Substitutions in a nanobody modelled against a bacterial ubiquitin-like domain

The target was a bacterial ubiquitin-like domain-containing protein, possibly a single domain of it, with this sequence: MRVVSVEIEDVTGAKRQRADIPDDIPLKRVLTALVTKMKLPAVSPSGSPLNYQLHHKASGRSLSESDTLSNAGIRDGAVLKIHPVVVAG

Its modelled binding site spanned a helical region and neighbouring strands and loops. The binder was a nanobody (VHH), with this starting sequence: EVQLVESGGGLVQAGGSLRLFCAASGFELFIYSMAWLRQAPGKRREWVALIRVSNRVEYAKSVKDRFTISRDNAKNTVSLQMNSLKPEDTAIYFCAKIDRGNGKRPESWGQGTQVTVSS

Structure prediction before any mutation:
């Protein structure tokens, strides 16, 4: 296991929070952990459920929930954007 | 809901060994530093061992070289191997989640597991 130190940037781009993340954890679990740690809302202001995505800021790539940071090539110092996606009903 | 549940405590003779386990539910422990604390009867709770996200470890002087903290991210658990136990190790042992901004200050902990070391 290797730990990657990343900056997690919120939807506004105004806040960044450092997180140390093992590089072999599926990003689905990483997203769950980040949502809890950053106290991100589970519902939109209109009441719709939210899921979250991670994007690699420098490349603009959307990271798959089934990947790991290792498989996605994410290295120390990367900035990842975490942003909500409304779950279609 | 967030829970930490300690187990593996019991009665053991001095010089013996025990392994404690801590299971986390409702949150992913891999993104936090985790610690073991203990509280002996009539005493304040004291820090015992810390494991960081990177798996770097720190120990209280009184347990260094006798206790080993480890983490299993796949099972969402932390454990404490306790060797060469002494009567002064008798205490309730707690597993604690550490907020990174608080250094070694626990954010939350479980109900504990009793360890009793007889002479």
């Amino acid at each position: 296991m290797r730990v990657v130190s990343v900056e997690i940037e919120d939807v506004t781009g105004a806040k960044r929070q450092r997180a140390d993340i093992p590089d072999d954890i599926p990003l689905k679990r990483v997203l769950t952990a980040l949502v809890t740690k950053m106290k991100l809302p589970a519902v939109s202001p209109s009441g719709s459920p939210l899921n979250y995505q991670l994007h690699h800021k420098a490349s603009g790539r959307s990271l798959s929930e089934s990947d790991t940071l290792s498989n996605a090539g994410i290295r120390d110092g990367a900035v990842l954007k975490i942003h909500p996606v409304v779950v279609a009903g | 809901e967030v829970q930490l549940v300690e187990s593996g405590g019991g009665l053991v003779q001095a010089g013996g060994s025990l392994r404690l386990f801590c299971a986390a539910s409702g949150f992913e422990l891999f993104i936090y530093s985790m610690a073991w604390l203990r509280q002996a009867p009539g005493k304040r709770r004291e820090w015992v061992a810390l494991i960081r996200v990177s798996n770097r470890v720190e120990y209280a002087k009184s347990v260094k070289d006798r206790f080993t903290i480890s983490r299993d991210n796949a099972k969402n658990t932390v454990s404490l191997q306790m060797n060469s136990l002494k009567p002064e190790d008798t205490a309730i042992y707690f597993c604690a989640k550490i907020d990174r901004g608080n250094g070694k200050r626990p954010e939350s902990w479980g109900q504990g597991t009793q360890v009793t070391v007889s002479s």

Residues are numbered sequentially along each chain, without an antibody numbering scheme. All structures and effects on binding were computed, and none was measured.

The site included the target's helical residues R29, V30, T32, A33, L34, T36 and K37, strand residues V3, Q17, R18, D20, I21 and P22, and loop residues M1 and I25. In the starting model, the binder's CDR1 loop lay mainly against the helical region, while CDR2 and CDR3 met the strands. Each round altered the best design so far, called the template, and was compared with it. All substitutions were in the binder.

Round 1 made Y32->E in CDR1, and the predicted interaction with the target was strengthened. The tyrosine had only grazed target T36 and K37, whereas the glutamate formed a salt bridge with K37, a charge pairing that probably explains the gain. Elsewhere, binder I31 and S54 gained packing against target I21 and V3, respectively, while target R29 lost its packing with binder E28 and its hydrogen bond to the backbone of binder N73. This variant became the template.

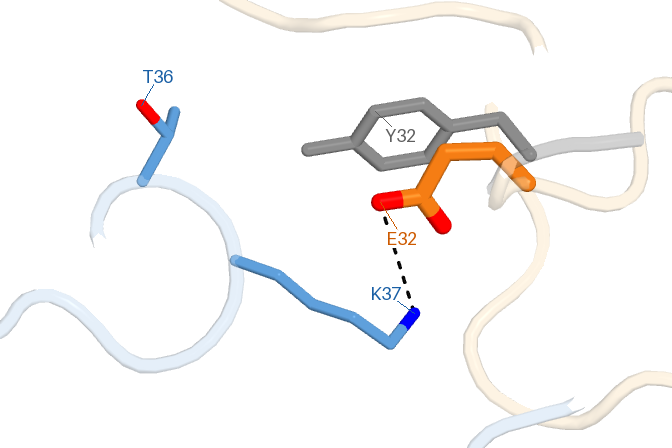
Y32->E beside target T36 and K37, with the old side chain gray, the new one orange and target residues blue. In every panel, a dashed line is a polar contact in that particular model; the description keeps to bonds found in a majority of the models.

In round 2, E28->D improved predicted affinity over the template. The glutamate had formed a salt bridge with target R29 and rested against target A33. The aspartate, shorter by one methylene, kept only the A33 contact, so the contacts do not explain the improvement. D28 was carried forward with E32.

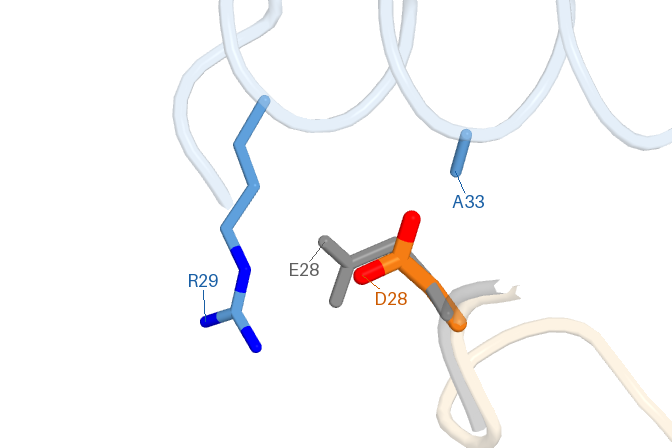
E28->D beside target R29 and A33.

Round 3 compared F30->W with the template, and predicted binding was far worse. The phenylalanine had sat against a largely nonpolar patch formed by target P22, I25, R29, V30 and A33. The variant could not be placed reliably on the target, which suggests that the larger indole ring did not fit this patch.

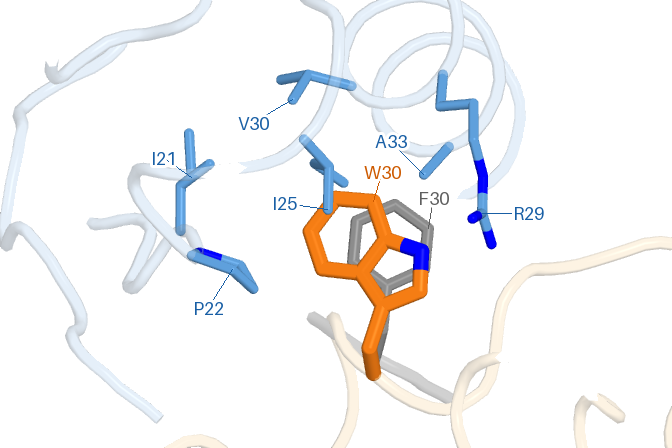
F30->W among target I21, P22, I25, R29, V30 and A33.

In the R100->K variant of round 4, the predicted interaction was essentially preserved. The CDR3 arginine had packed against target R18 and D20 and formed a salt bridge with D20. Lysine lost the packing but kept both the bridge and the closeness to the like charge of R18, so the electrostatic balance was probably similar. The template was left unchanged.

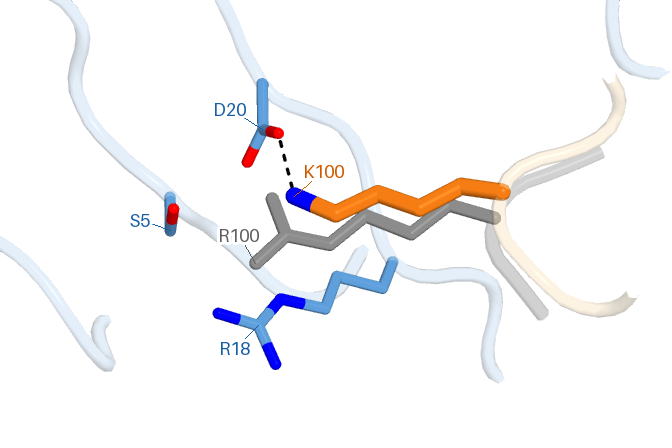
R100->K near target S5, R18 and D20.

Round 5 combined F30->Y with R100->N, and predicted affinity fell far below that of the template. The tyrosine kept most of the ring's contacts and hydrogen-bonded to the backbone of target R29, but lost target V30. The asparagine gave up the salt bridge to target D20 and only skimmed the surface. A hydroxyl may be costly to bury in a nonpolar patch, although the two effects could not be separated.

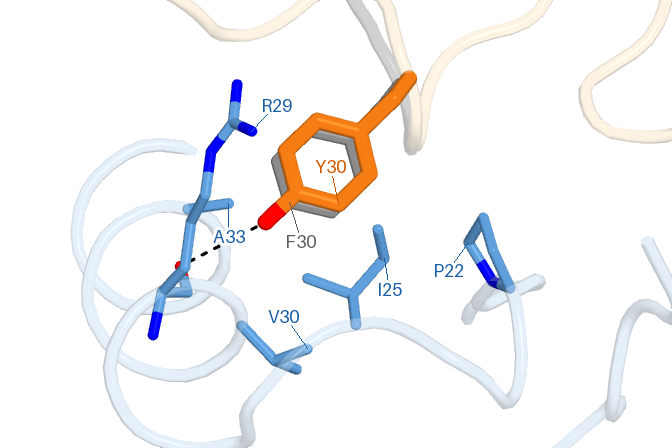
F30->Y among target P22, I25, R29, V30 and A33.

Round 6 set the reversion E32->Y against the template, and predicted binding was worse. The salt bridge with target K37 gave way to a glancing contact. Binder D28 gained a salt bridge with target R29, but this apparently did not compensate, supporting the interpretation of round 1.

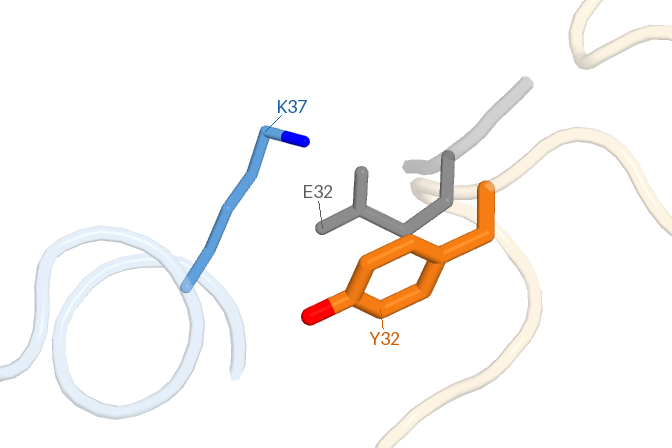
E32->Y beside target K37.

In round 7, with V53->L and S54->N together in CDR2, the predicted interaction was greatly weakened. The valine had lain against target V3, D20 and P22, and the serine against V3. No dependable binding arrangement emerged for the variant. Both replacements were larger and may have crowded the strands, but neither was tested alone.

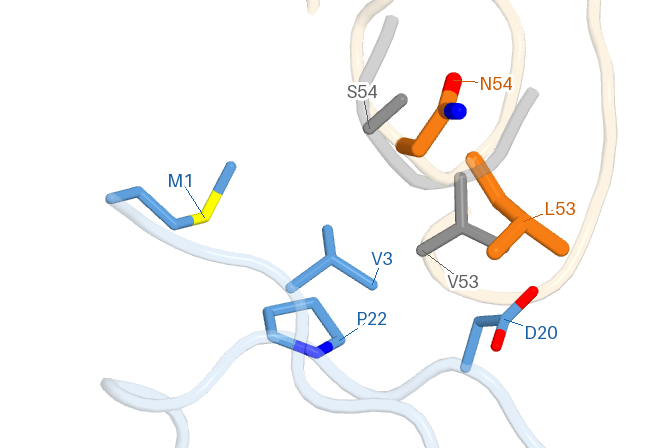
V53->L and S54->N near target M1, V3, D20 and P22.

Round 8 paired F27->S with S54->W, and predicted affinity diminished sharply. The phenylalanine had made only marginal contact with target T36, and the serine had rested on target V3. The variant's position on the target was uncertain. The bulk of tryptophan could have obstructed CDR2, or removing the phenylalanine could have changed the shape of CDR1.

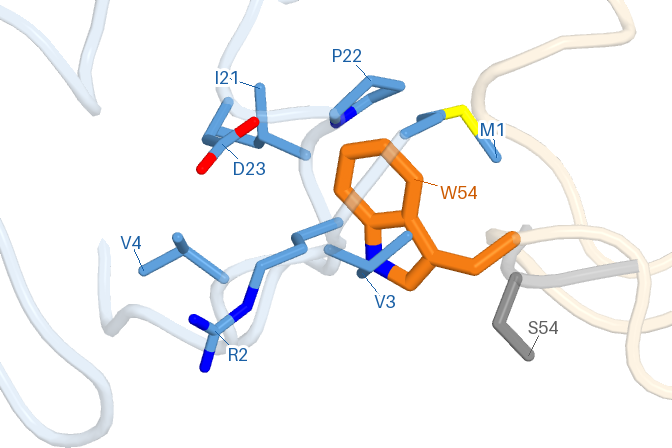
S54->W, with the variant laid onto the template's pose, near target M1, R2, V3, V4, I21, P22 and D23.

Round 9 tested I31->Q, which was predicted to bind far worse than the template. The isoleucine had packed against target A33, L34 and K37, and the glutamine variant gave no reliable complex. This helical surface probably needs a hydrophobic partner, since a buried amide must shed water and find replacement hydrogen bonds.

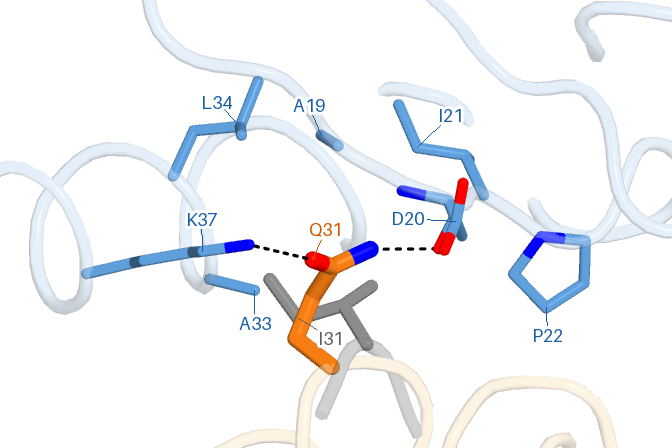
I31->Q among target A19, D20, I21, P22, A33, L34 and K37.

In the E32->Q variant of round 10, the predicted interaction was weakened. Glutamine still reached target K37, but through a hydrogen bond in place of the salt bridge. Because the two side chains are nearly identical in size, the result pointed to the negative charge as the useful feature.

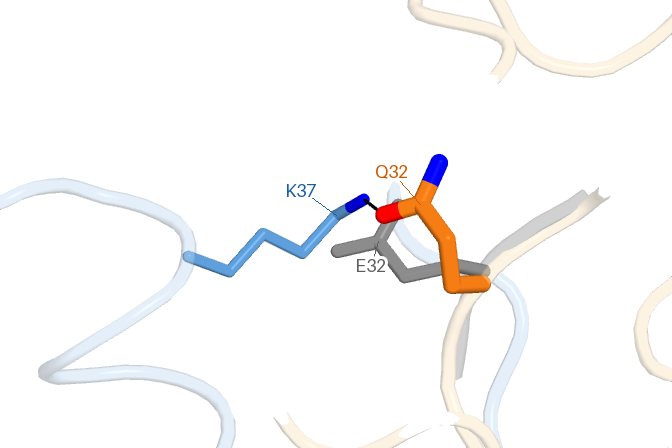
E32->Q beside target K37.

With S54->I and R100->Q in round 11, predicted affinity dropped far below the template's. Isoleucine kept the serine's contact with target V3, while glutamine lost the salt bridge to target D20 and only brushed the nearby residues. The lost bridge, the added branched bulk at position 54, or both could have been responsible.

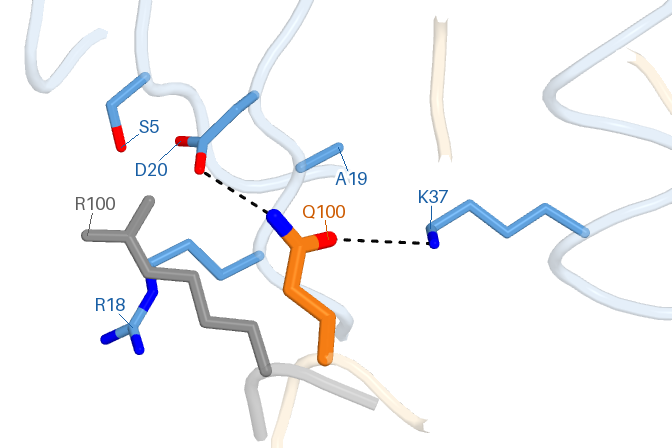
R100->Q near target S5, R18, A19, D20 and K37.

Round 12 compared D28->W with the template, and predicted binding was much worse. The aspartate had rested against target A33, whereas the tryptophan variant could not be positioned with confidence. A large aromatic ring may be hard to accommodate here, and the substitution also removed a negative charge from a loop facing a basic surface.

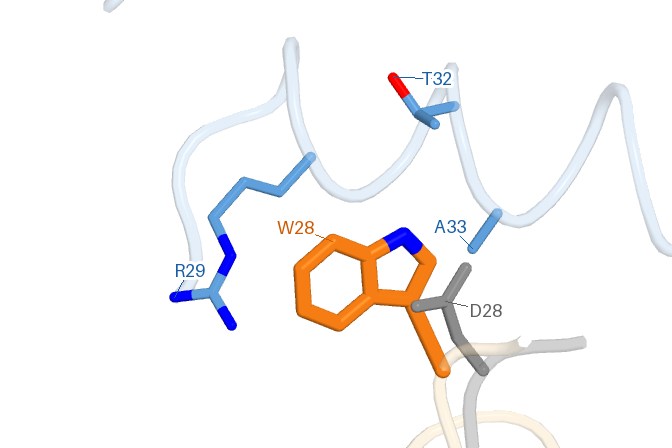
D28->W beside target R29, T32 and A33.

In round 13, with S54->N and R100->S, the predicted interaction was roughly preserved. The asparagine maintained packing against target V3, and the new serine hydrogen-bonded to target Q17 as the salt bridge to target D20 disappeared. That bridge therefore seemed dispensable. The tolerance of asparagine here also made V53->L the likelier cause of the loss in round 7. Neither substitution was carried forward from this round.

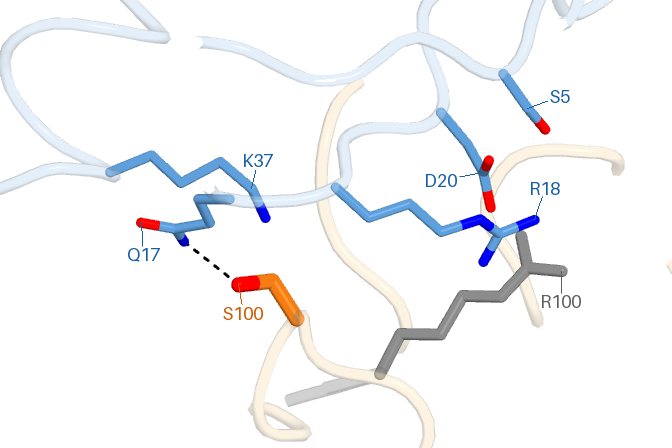
R100->S near target S5, Q17, R18, D20 and K37.

Round 14 combined R100->S with G101->N, and predicted affinity improved over the template. The serine lost the bridge to target D20 but also removed a positive charge from beside target R18. The glycine had made no steady contact, whereas the asparagine packed against R18 and hydrogen-bonded to its backbone. These new contacts and the reduced repulsion plausibly both helped, though neither substitution was isolated. Both joined D28 and E32 in the template.

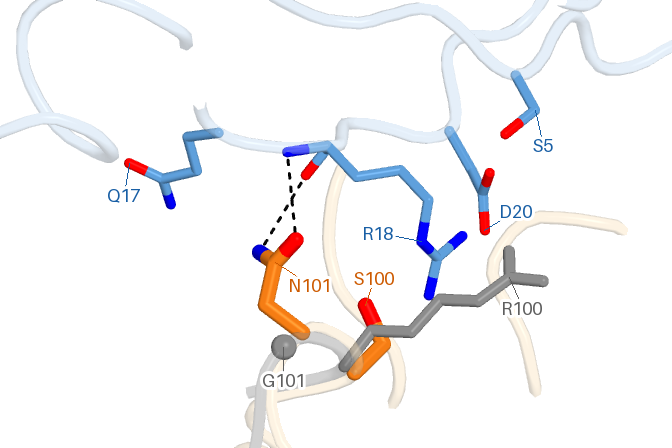
R100->S and G101->N near target S5, Q17, R18 and D20.

Round 15 tested F27->Y with N101->D against this template, and predicted binding was far worse. The tyrosine packed against target T36, which the phenylalanine had scarcely reached. However, the aspartate lost both contacts with target R18, and binder S54 came away from target V3. Aspartate lacks the amide hydrogen that asparagine can donate to a backbone carbonyl, which may explain part of the loss, although the tyrosine could also have contributed.

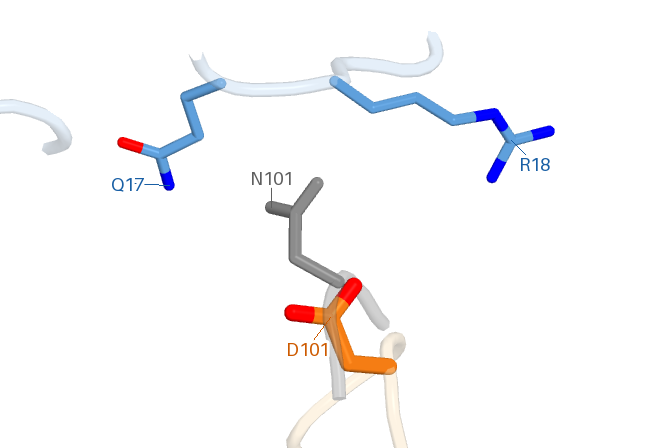
N101->D beside target Q17 and R18.

In round 16, with F27->Y and E32->I, the predicted interaction was greatly weakened. The tyrosine again met target T36, but the isoleucine made no lasting contact in place of the salt bridge with target K37. Binder N101 also lost both contacts with target R18, while binder D28 gained a bridge to target R29. Loss of the charge at position 32 probably contributed, but its share was not resolved.

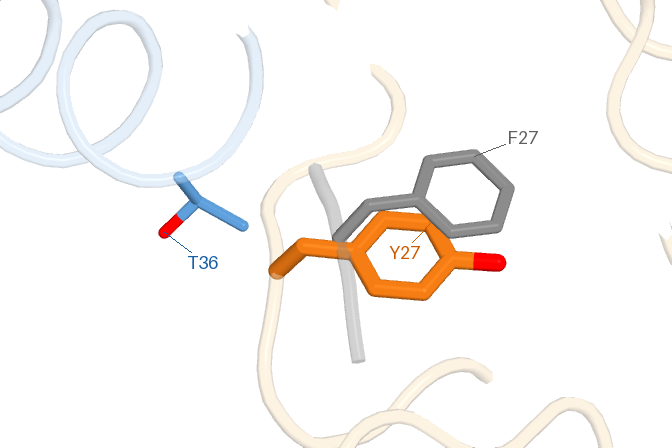
F27->Y beside target T36.

Round 17 repeated E32->Q in the newer template, and predicted affinity diminished. This time the glutamine only grazed target K37, and binder N101 lost its packing against target R18. The preference for glutamate thus appeared to persist after the changes in CDR3.

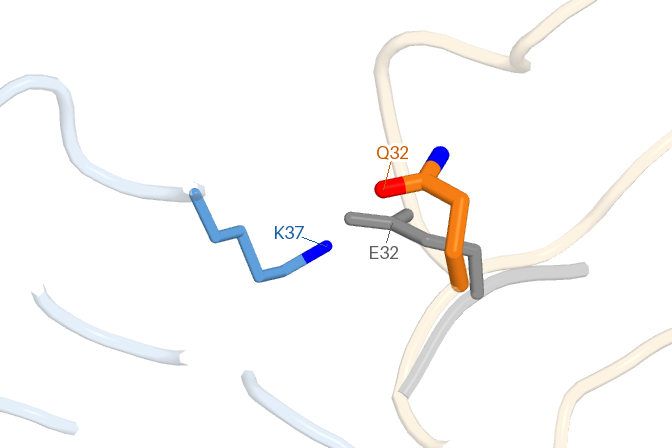
E32->Q shown with target K37.

Round 18 introduced N55->W in CDR2, and predicted binding was about equivalent to the template's. Tryptophan packed against target M1, which the asparagine had hardly touched. Binder S100 gained a hydrogen bond to target K37, while binder N101 lost its packing against target R18. These changes may have offset one another, and the substitution was not kept.

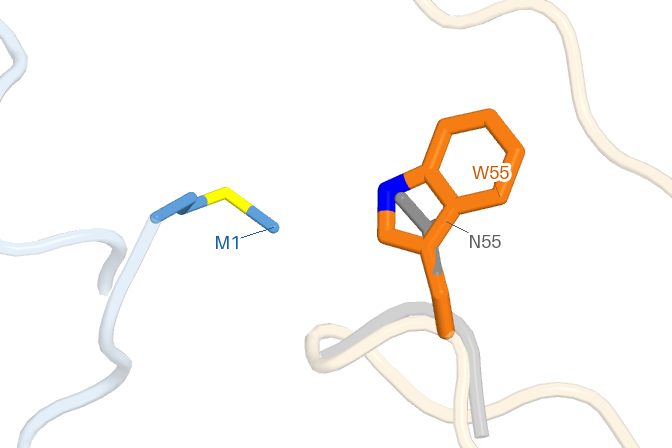
N55->W beside target M1.

In the S54->L variant of round 19, the predicted interaction was greatly weakened. Leucine kept the contact with target V3 and added one with target R2, but binder N101 no longer packed against target R18. That packing had also been lost in round 18 without a net penalty, so the contacts do not account for the size of the drop. A bulky hydrophobic residue here may disturb how the nanobody sits on the strands.

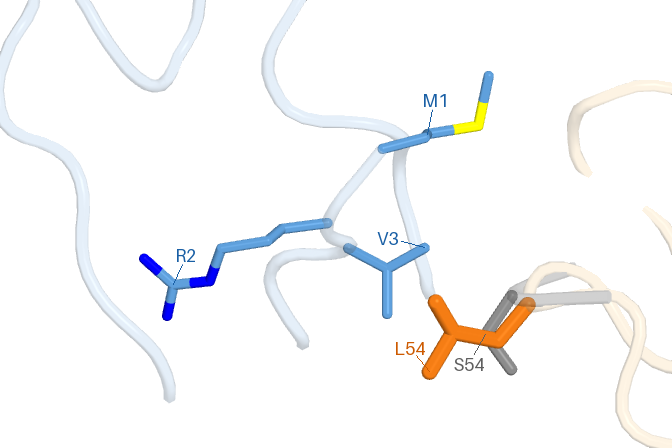
S54->L near target M1, R2 and V3.

The best design overall was that of round 14, carrying E28->D, Y32->E, R100->S and G101->N. It was predicted to bind far better than the starting design, and its interface was modelled with moderate confidence. Its sequence was: EVQLVESGGGLVQAGGSLRLFCAASGFDLFIESMAWLRQAPGKRREWVALIRVSNRVEYAKSVKDRFTISRDNAKNTVSLQMNSLKPEDTAIYFCAKIDSNNGKRPESWGQGTQVTVSS

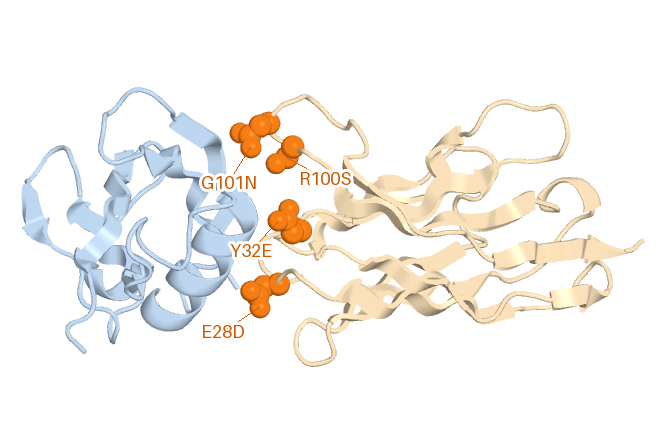
The whole final complex, with the target pale blue, the binder pale orange and the side chains that differ from the start shown as orange spheres.

Taken together, the predictions favored a binder that met the target's helical region with a hydrophobic CDR1 core flanked by acidic residues. Binder F30 covered the patch around target P22, I25 and V30, and binder I31 lay against target I21, A33, L34 and K37. Glutamate at position 32, paired with target K37, was preferred to tyrosine or glutamine. Aspartate was preferred at position 28, apparently without needing a salt bridge to target R29. On the strands, the predictions favored compact CDR2 residues, V53 and S54, against target V3. In CDR3 they favored a small neutral residue at position 100 together with an asparagine at 101 that could hydrogen-bond to the backbone of target R18.

The predictions argued against tryptophan at binder positions 28 and 30, glutamine at 31, loss of the negative charge at 32, and leucine at 54. Tyrosine at 27 or 30, leucine at 53, isoleucine or tryptophan at 54, and aspartate at 101 were also suspect, although each was seen only alongside another substitution. Position 55 tolerated a large aromatic side chain, but with no predicted benefit.